# Tuning a nanobody against the toxin CcdB

The target is CcdB from Alphaproteobacteria, a member of a toxin family known for poisoning DNA gyrase. The binder is a 124-residue nanobody.

Target sequence: MAQFDVHRNLSGDERVPFLLDVQSPVLSSLKTRVVIPVVPLSEYPVPMSRINPVVEIAGVAYVLATTELAGAPATLLGEIVASLSDKRHDIVNAIDFLHQGY

Starting nanobody: QVKLEESGGGSVQTGGSLRLTCAASGRTSSLKAMGWFRQAPGKEREFVSGIYLDYGVTGYADSVKGRFTISRDNAKNTVDLQMNSLKPEDTAIYYCAATERQISRFRAEDFDYWGQGTQVTVSS

Predicted complex (target, then binder):
Amino acid sequence: MAQFDVHRNLSGDERVPFLLDVQSPVLSSLKTRVVIPVVPLSEYPVPMSRINPVVEIAGVAYVLATTELAGAPATLLGEIVASLSDKRHDIVNAIDFLHQGY
Amino acid sequence: QVKLEESGGGSVQTGGSLRLTCAASGRTSSLKAMGWFRQAPGKEREFVSGIYLDYGVTGYADSVKGRFTISRDNAKNTVDLQMNSLKPEDTAIYYCAATERQISRFRAEDFDYWGQGTQVTVSS
């Protein structure tokens, strides 16, 4: 598993189909991962441009719900469906904005 | 009300290129997405390419990926479809469409505004 891989969410919460793994690969042996929920754009009508990047995965637009960043048991991260490593700067900037406001 | 006007259609040989333009006029500030659909004789209208206007995120049908590019001109309320490496299978009437709804995917039933269509013909 790699940082910025998008996993199927195995928690049973259908409102959140995927989880974005944002944990550094240096920490990949831990039993938990820090994740950002990935929510369909139609279910998230007012994403804030800097903190909520919008991305396309397999023909569908999703919002990265950065304000809901959380630790999750690694067992909840299912099949990898995409990589957002090409969006690294946008994702890191959103996390930095969440924590620092700039 | 939103009005959509397509331009740029025509005839080309296999391997050729065309650029379609869709100009939106009227109450365009409420639009959330625009896209291109096409309909060949005897077939249902199918998605070609679309763009989520607030975010610049684009989508493509598998049959056109790598050959077609959708882009938006922010200054003119236009959306262009650059069509390269055209094939006879691309022959169809191409329709511009727009919606005020926040959508997650490009389905024809979610689009409220449609252009008149422009013919694209690709000969062997």

The site on CcdB runs from a short helix carrying Leu41 and Ser42, through a proline-rich loop, to strands carrying Val54, Glu56, Val60 and Ala61. Numbering is sequential along each chain and follows no antibody scheme.

The nanobody initially engages this surface through Tyr52, Tyr55 and Val57 in CDR2, and Gln102, Ser104 and Arg105 in CDR3. Each trial makes one mutation in the baseline, the best design so far. Every structure and outcome here comes from computation, not experiment.

## Trial 1: Position 102

Glycine in place of Gln102 in the binder is expected to lower affinity sharply. This CDR3 glutamine rests against the target's Leu41, and without it no reliable complex emerges. Glycine removes the side chain and frees the backbone, so lost packing and a floppier loop may both contribute.

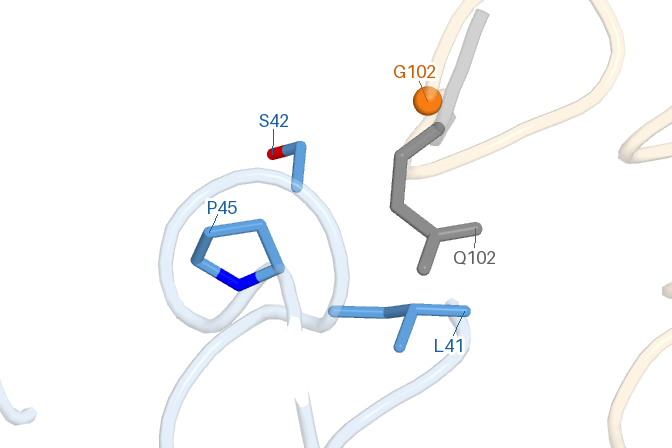
Glycine (new side chains orange) in place of Gln102 (old side chains gray), overlaid on the baseline pose near target Leu41, Ser42 and Pro45 (blue). Only one of the repeated predictions is pictured each time, with dashes for its possible hydrogen bonds; the description keeps to bonds found in a majority of the models.

## Trial 2: Position 55

With threonine in place of Tyr55, the predicted hold on the target is far looser than the baseline's. In CDR2, the tyrosine lies against CcdB's Leu41, Pro47 and Val54. The variant cannot be placed with confidence, perhaps because threonine is too short to reach that surface.

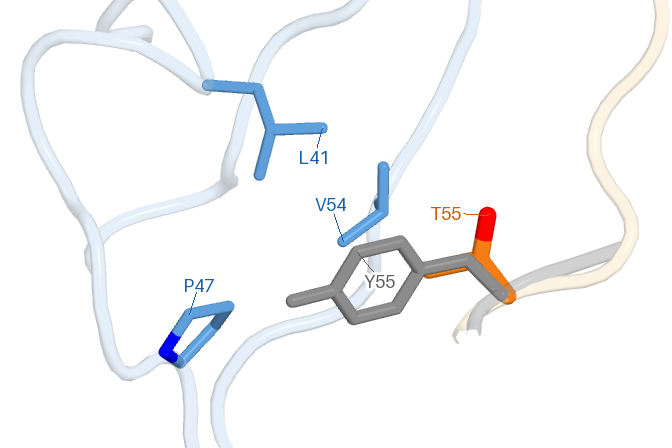
Threonine in place of Tyr55, overlaid on the baseline pose beside target Leu41, Pro47 and Val54.

## Trial 3: Position 57

The variant with tyrosine in place of Val57 shows much poorer predicted binding. This CDR2 valine sits against the target's Val54 and Glu56. The mutant's orientation is uncertain, and I suspect the ring is too large to lie so close to the strand.

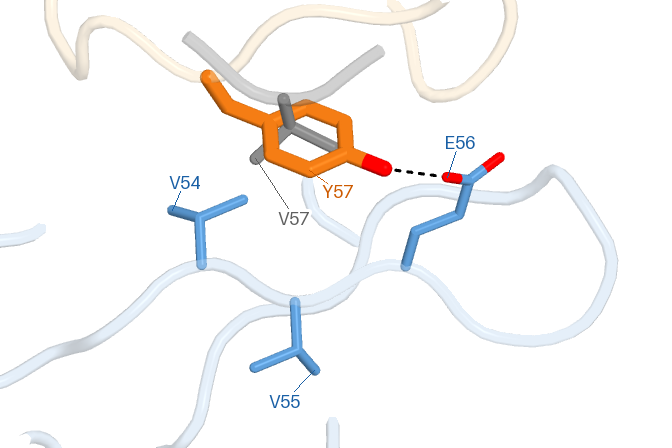
Tyrosine in place of Val57, with target Val54, Val55 and Glu56.

## Trial 4: Position 104

Asparagine in place of Ser104 is likely detrimental to binding, relative to the baseline. This CDR3 serine hydrogen-bonds to the backbone of the target's Leu41 and Ser42 and to the Ser42 side chain, while its own backbone pairs with that of target Ala61. Asparagine gives no trustworthy pose. Although polar, its longer amide probably cannot reproduce the serine's geometry.

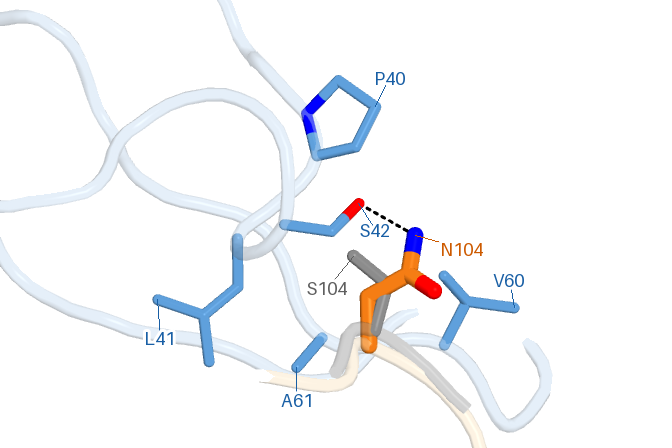
Asparagine in place of Ser104, with target Leu41, Ser42 and Ala61.

## Trial 5: Position 104

Taken on its own, tyrosine in place of Ser104 appears to strongly disfavor predicted binding. The docking becomes uncertain. Tyrosine keeps a hydroxyl but carries it at the far end of a ring, presumably well beyond serine's partners on the target helix.

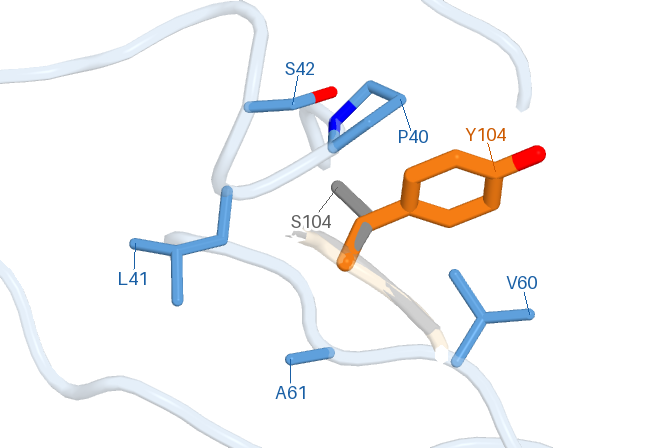
Tyrosine in place of Ser104, overlaid on the baseline pose beside target Leu41, Ser42 and Ala61.

## Trial 6: Position 55

Isoleucine in place of Tyr55 is expected to cost a great deal of affinity. The target's Leu41, Pro47 and Val54 might seem to welcome a hydrocarbon, yet no dependable complex forms. Like threonine, isoleucine branches next to the backbone and lacks tyrosine's reach, which may matter more than hydrophobicity.

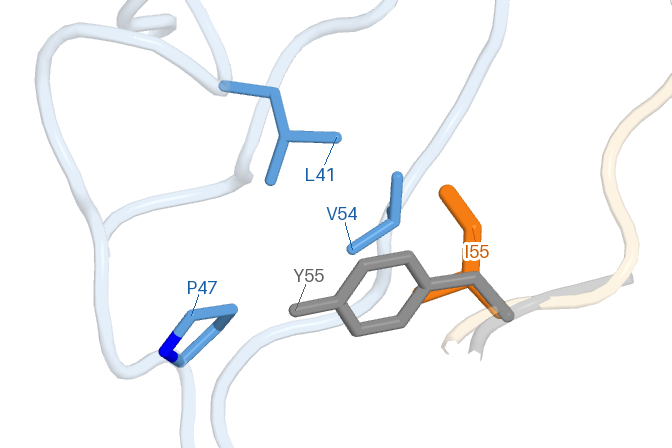
Isoleucine in place of Tyr55, overlaid on the baseline pose beside target Leu41, Pro47 and Val54.

## Trial 7: Position 55

Judged against the baseline, tryptophan in place of Tyr55 gives a looser modelled grip. The setback is smaller than with threonine or isoleucine, but the pose remains in doubt. Tryptophan has reach, though its broad, rigid rings may fit awkwardly where tyrosine meets the target's Pro47 and Val54.

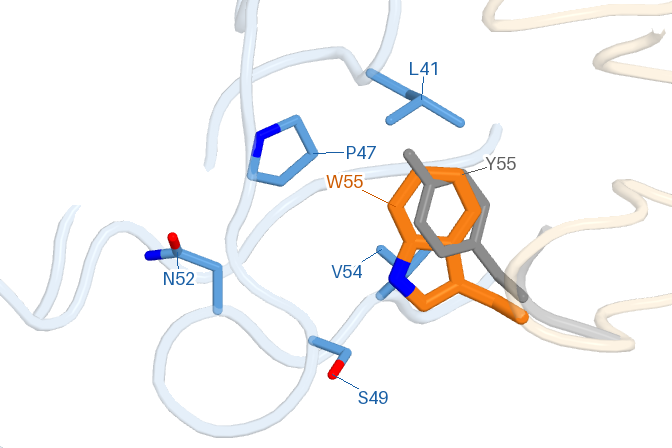
Tryptophan in place of Tyr55, with target Leu41, Pro47, Asn52 and Val54.

## Trial 8: Position 52

The variant with leucine in place of Tyr52 shows far poorer computed binding. This CDR2 tyrosine spans the target's Leu41 and Ala61, bridging helix and strand. Leucine yields no convincing arrangement, plausibly because it is shorter and offers neither a flat face nor a polar group.

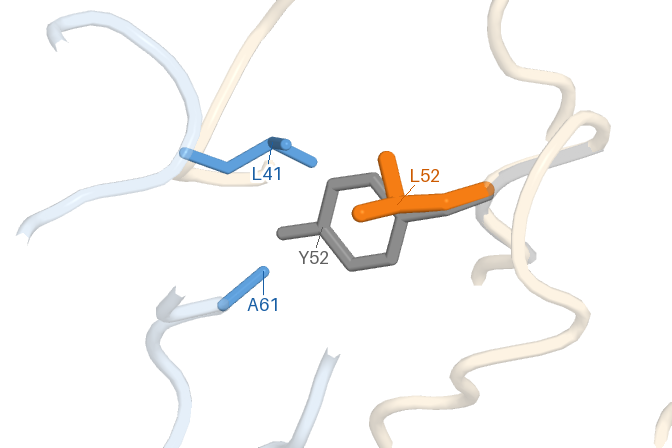
Leucine in place of Tyr52, overlaid on the baseline pose beside target Leu41 and Ala61.

## Trial 9: Position 104

Proline in place of Ser104 is likely to be very damaging to binding. The complex no longer settles into a clear pose. Proline has neither a hydroxyl nor a backbone NH and restricts the loop, so it could disturb the bonds to both the target helix and target Ala61.

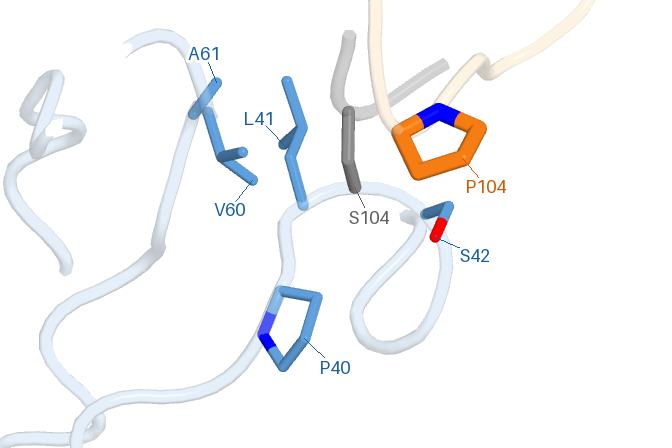
Proline in place of Ser104, overlaid on the baseline pose beside target Leu41, Ser42 and Ala61.

## Trial 10: Position 105

Tryptophan in place of Arg105 appears, in the prediction, to disfavor binding heavily. This CDR3 arginine leans on the target's Val60, while the mutant has no secure placement. A flexible chain may fit where an indole cannot, but that modest contact does not explain so large a loss.

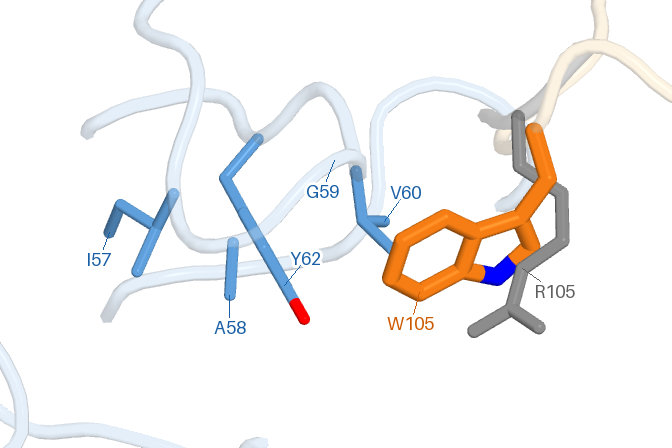
Tryptophan in place of Arg105, overlaid on the baseline pose near target Gly59, Val60 and Tyr62.

## Trial 11: Position 55

Glutamine in place of Tyr55 is expected to raise affinity. It gives up the tyrosine's contacts with target Leu41 and Pro47, keeps Val54, and now lies against Ser49 and Pro53. It also hydrogen-bonds to the backbone of the target's Asn52 and Val54.

A slender side chain ending in an amide can both donate and accept hydrogen bonds, which seems to suit this exposed main chain better than a ring or a short branched residue. Gln55 joins the baseline.

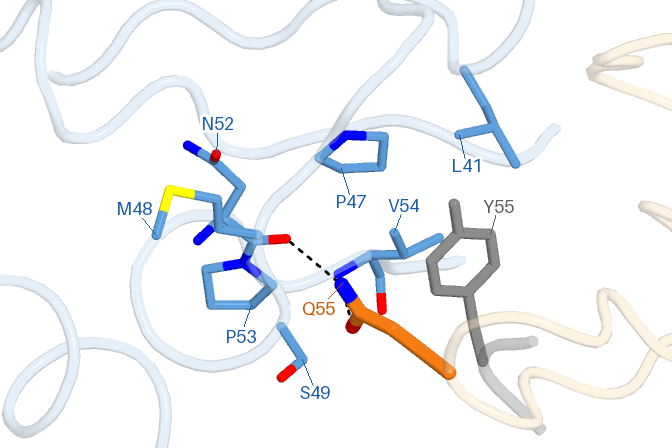
Glutamine in place of Tyr55, with target Ser49, Asn52, Pro53 and Val54.

## Trial 12: Position 58

With tryptophan in place of Thr58, the predicted hold is much looser than the new baseline's. This CDR2 threonine only grazes the target's Glu56, yet the variant's docking is unreliable. The contacts do not account for this, though the added bulk might disturb the nanobody's own loop.

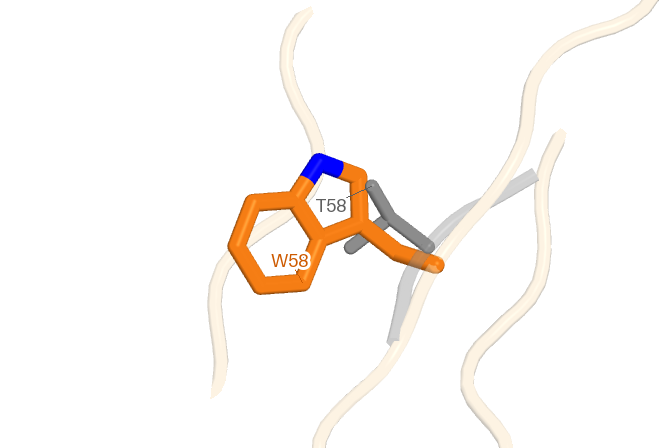
Tryptophan in place of Thr58, overlaid on the baseline pose, with no target residue near enough to draw.

## Trial 13: Position 59

The variant with serine in place of the binder's Gly59 shows better predicted binding. The glycine, in CDR2, hardly meets the target's Glu56, whereas serine hydrogen-bonds to it. A small hydroxyl is a natural partner for a carboxylate and probably adds the bond without crowding. Ser59 is carried forward alongside Gln55.

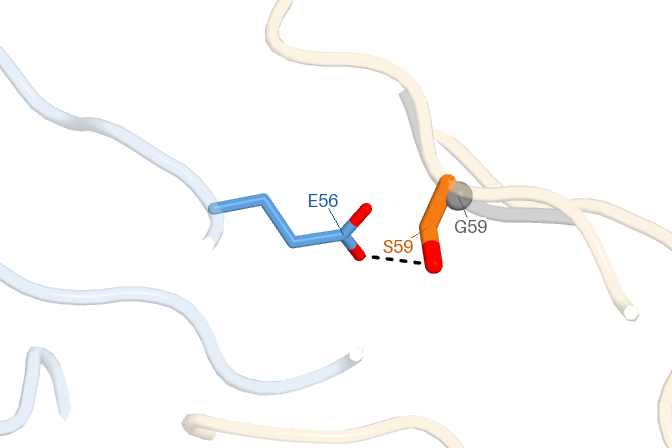
Serine in place of binder Gly59, with target Glu56.

## Trial 14: Position 104

Relative to the baseline, arginine in place of Ser104 is likely to be severely detrimental to binding. No well-defined complex results. Arginine has hydrogen-bond donors to spare, but it is probably much too long for the space serine occupies beside the target's Leu41 and Ser42.

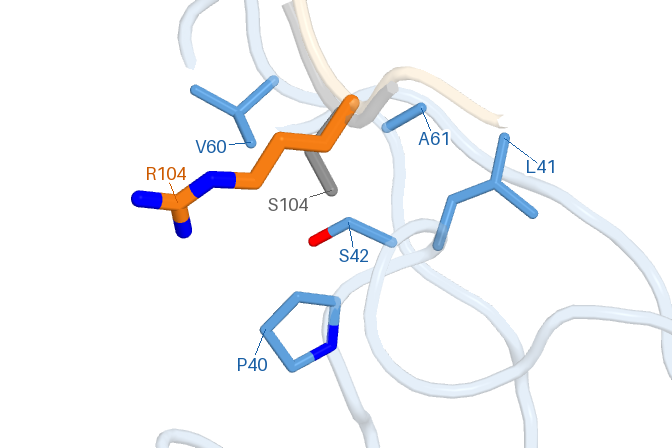
Arginine in place of Ser104, with target Leu41, Ser42 and Ala61.

## Trial 15: Position 57

Taken on its own, isoleucine in place of Val57 appears roughly neutral for predicted binding. Both side chains rest on the target's Val54. Elsewhere, the binder's Gln102 gains hydrogen bonds to the backbone of target Leu41 and Tyr44, while its Gln55 loses the bond to target Asn52 and the packing against Ser49 and Pro53. These shifts may roughly cancel, and the baseline keeps valine.

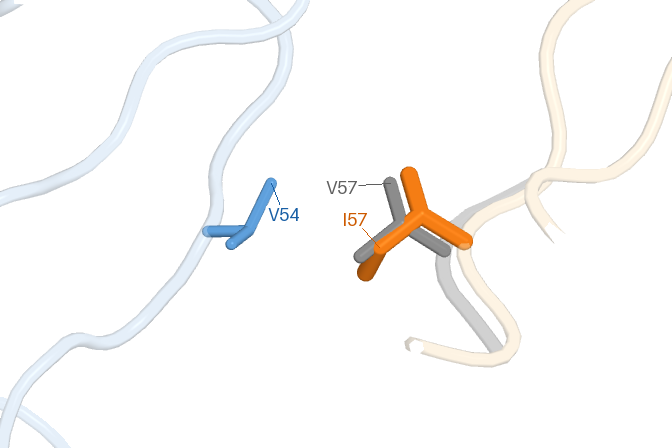
Isoleucine in place of Val57, with target Val54.

## Trial 16: Position 104

Isoleucine in place of Ser104 is expected to lower affinity steeply. Its pose cannot be trusted. A branched hydrocarbon cannot replace the hydroxyl's bonds to the target helix, and, like every substitute tried here, it is bulkier than serine.

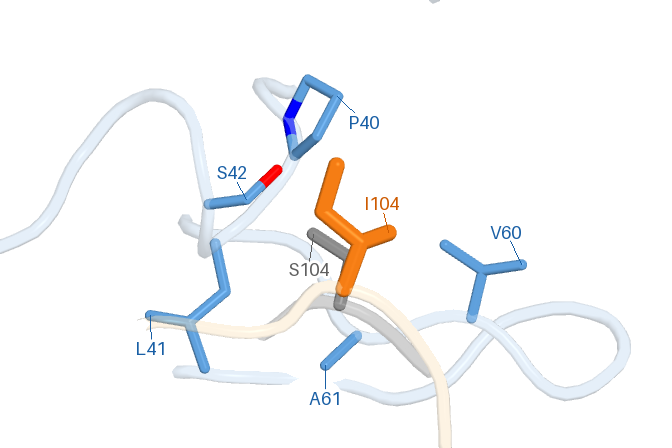
Isoleucine in place of Ser104, overlaid on the baseline pose beside target Leu41, Ser42 and Ala61.

## Trial 17: Position 52

Lysine in place of Tyr52 leaves the computed grip far looser than the baseline's. The variant finds no clear seat on CcdB. Lysine is long enough, but it presumably covers the target's Leu41 and Ala61 poorly and brings a charge to a nonpolar patch.

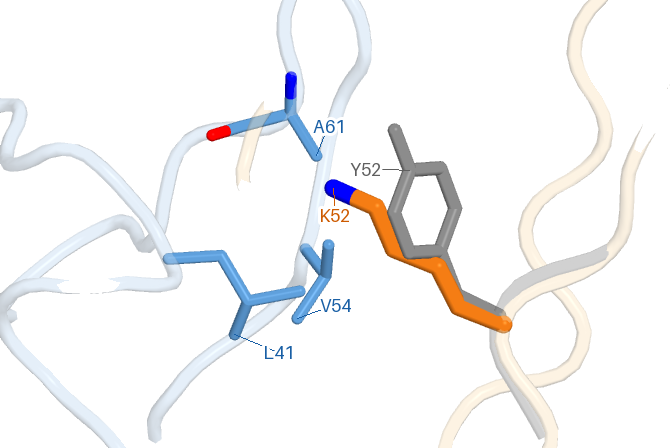
Lysine in place of Tyr52, overlaid on the baseline pose beside target Leu41, Val54 and Ala61.

## Trial 18: Position 52

The variant with tryptophan in place of Tyr52 shows improved predicted binding. The indole keeps the contacts with target Leu41 and Ala61 and extends to Glu56. The binder's Val57 and Ser59 also pick up packing against that glutamate, suggesting that CDR2 as a whole sits more snugly on the strand. Trp52 enters the baseline.

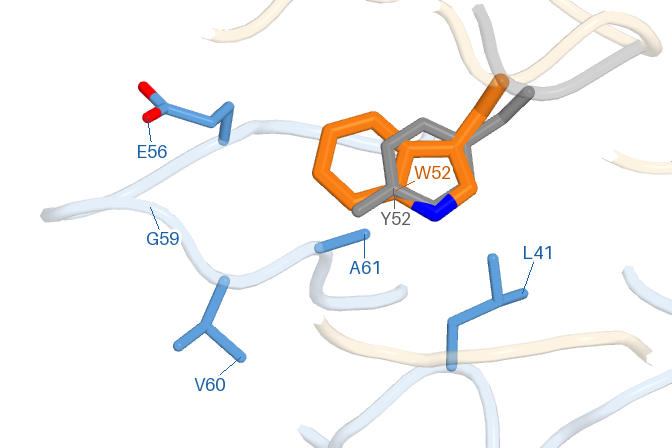
Tryptophan in place of Tyr52, with target Leu41, Glu56 and Ala61.

## Trial 19: Position 52

Phenylalanine in place of Trp52 is likely, relative to the baseline, to be strongly detrimental to binding. It still touches the target's Leu41 and Ala61 but no longer reaches Glu56, so tryptophan stays. An aromatic ring alone seems insufficient. Tyrosine and tryptophan both extend further and carry a polar group, and either feature could matter.

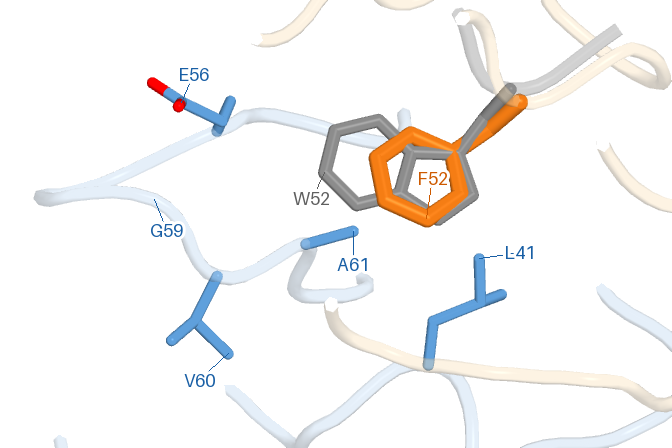
Phenylalanine in place of Trp52, with target Leu41, Glu56 and Ala61.

## The final design

The best design, from trial 18, carries Trp52, Gln55 and Ser59, all in CDR2. Its predicted binding is far better than the starting nanobody's, and its interface is modelled with confidence.

Final nanobody: QVKLEESGGGSVQTGGSLRLTCAASGRTSSLKAMGWFRQAPGKEREFVSGIWLDQGVTSYADSVKGRFTISRDNAKNTVDLQMNSLKPEDTAIYYCAATERQISRFRAEDFDYWGQGTQVTVSS

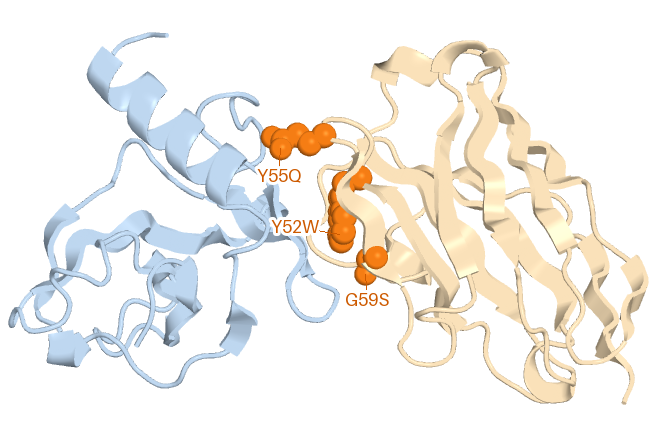
The final complex, with the target pale blue, the binder pale orange and the side chains that differ from the start as orange spheres.

## What CcdB wants from a binder

In CDR2, the predictions favor tryptophan at position 52 to cover the target's Leu41, Glu56 and Ala61, and glutamine at 55 to bond with the backbone of target Asn52 and Val54. Position 57 suits valine or isoleucine against target Val54, and position 59 suits a serine bonded to target Glu56.

In CDR3, they favor keeping the starting residues. Ser104 ties the target's Leu41, Ser42 and Ala61 together through hydrogen bonds, and every replacement tried fares worse. Gln102 ends up against target Leu41 and Pro45, bonding to the latter's backbone, and Arg105 rests on target Val60, though each faces only one alternative.

The predictions argue against anything bulkier than serine at 104, glycine at 102, and large rings at 57, 58 or 105. They also disfavor leucine, lysine or phenylalanine at 52, and short branched residues or tryptophan at 55. Overall, they favor one broad aromatic on the nonpolar patch, flanked by small or slender polar side chains that reach the target's backbone and Glu56.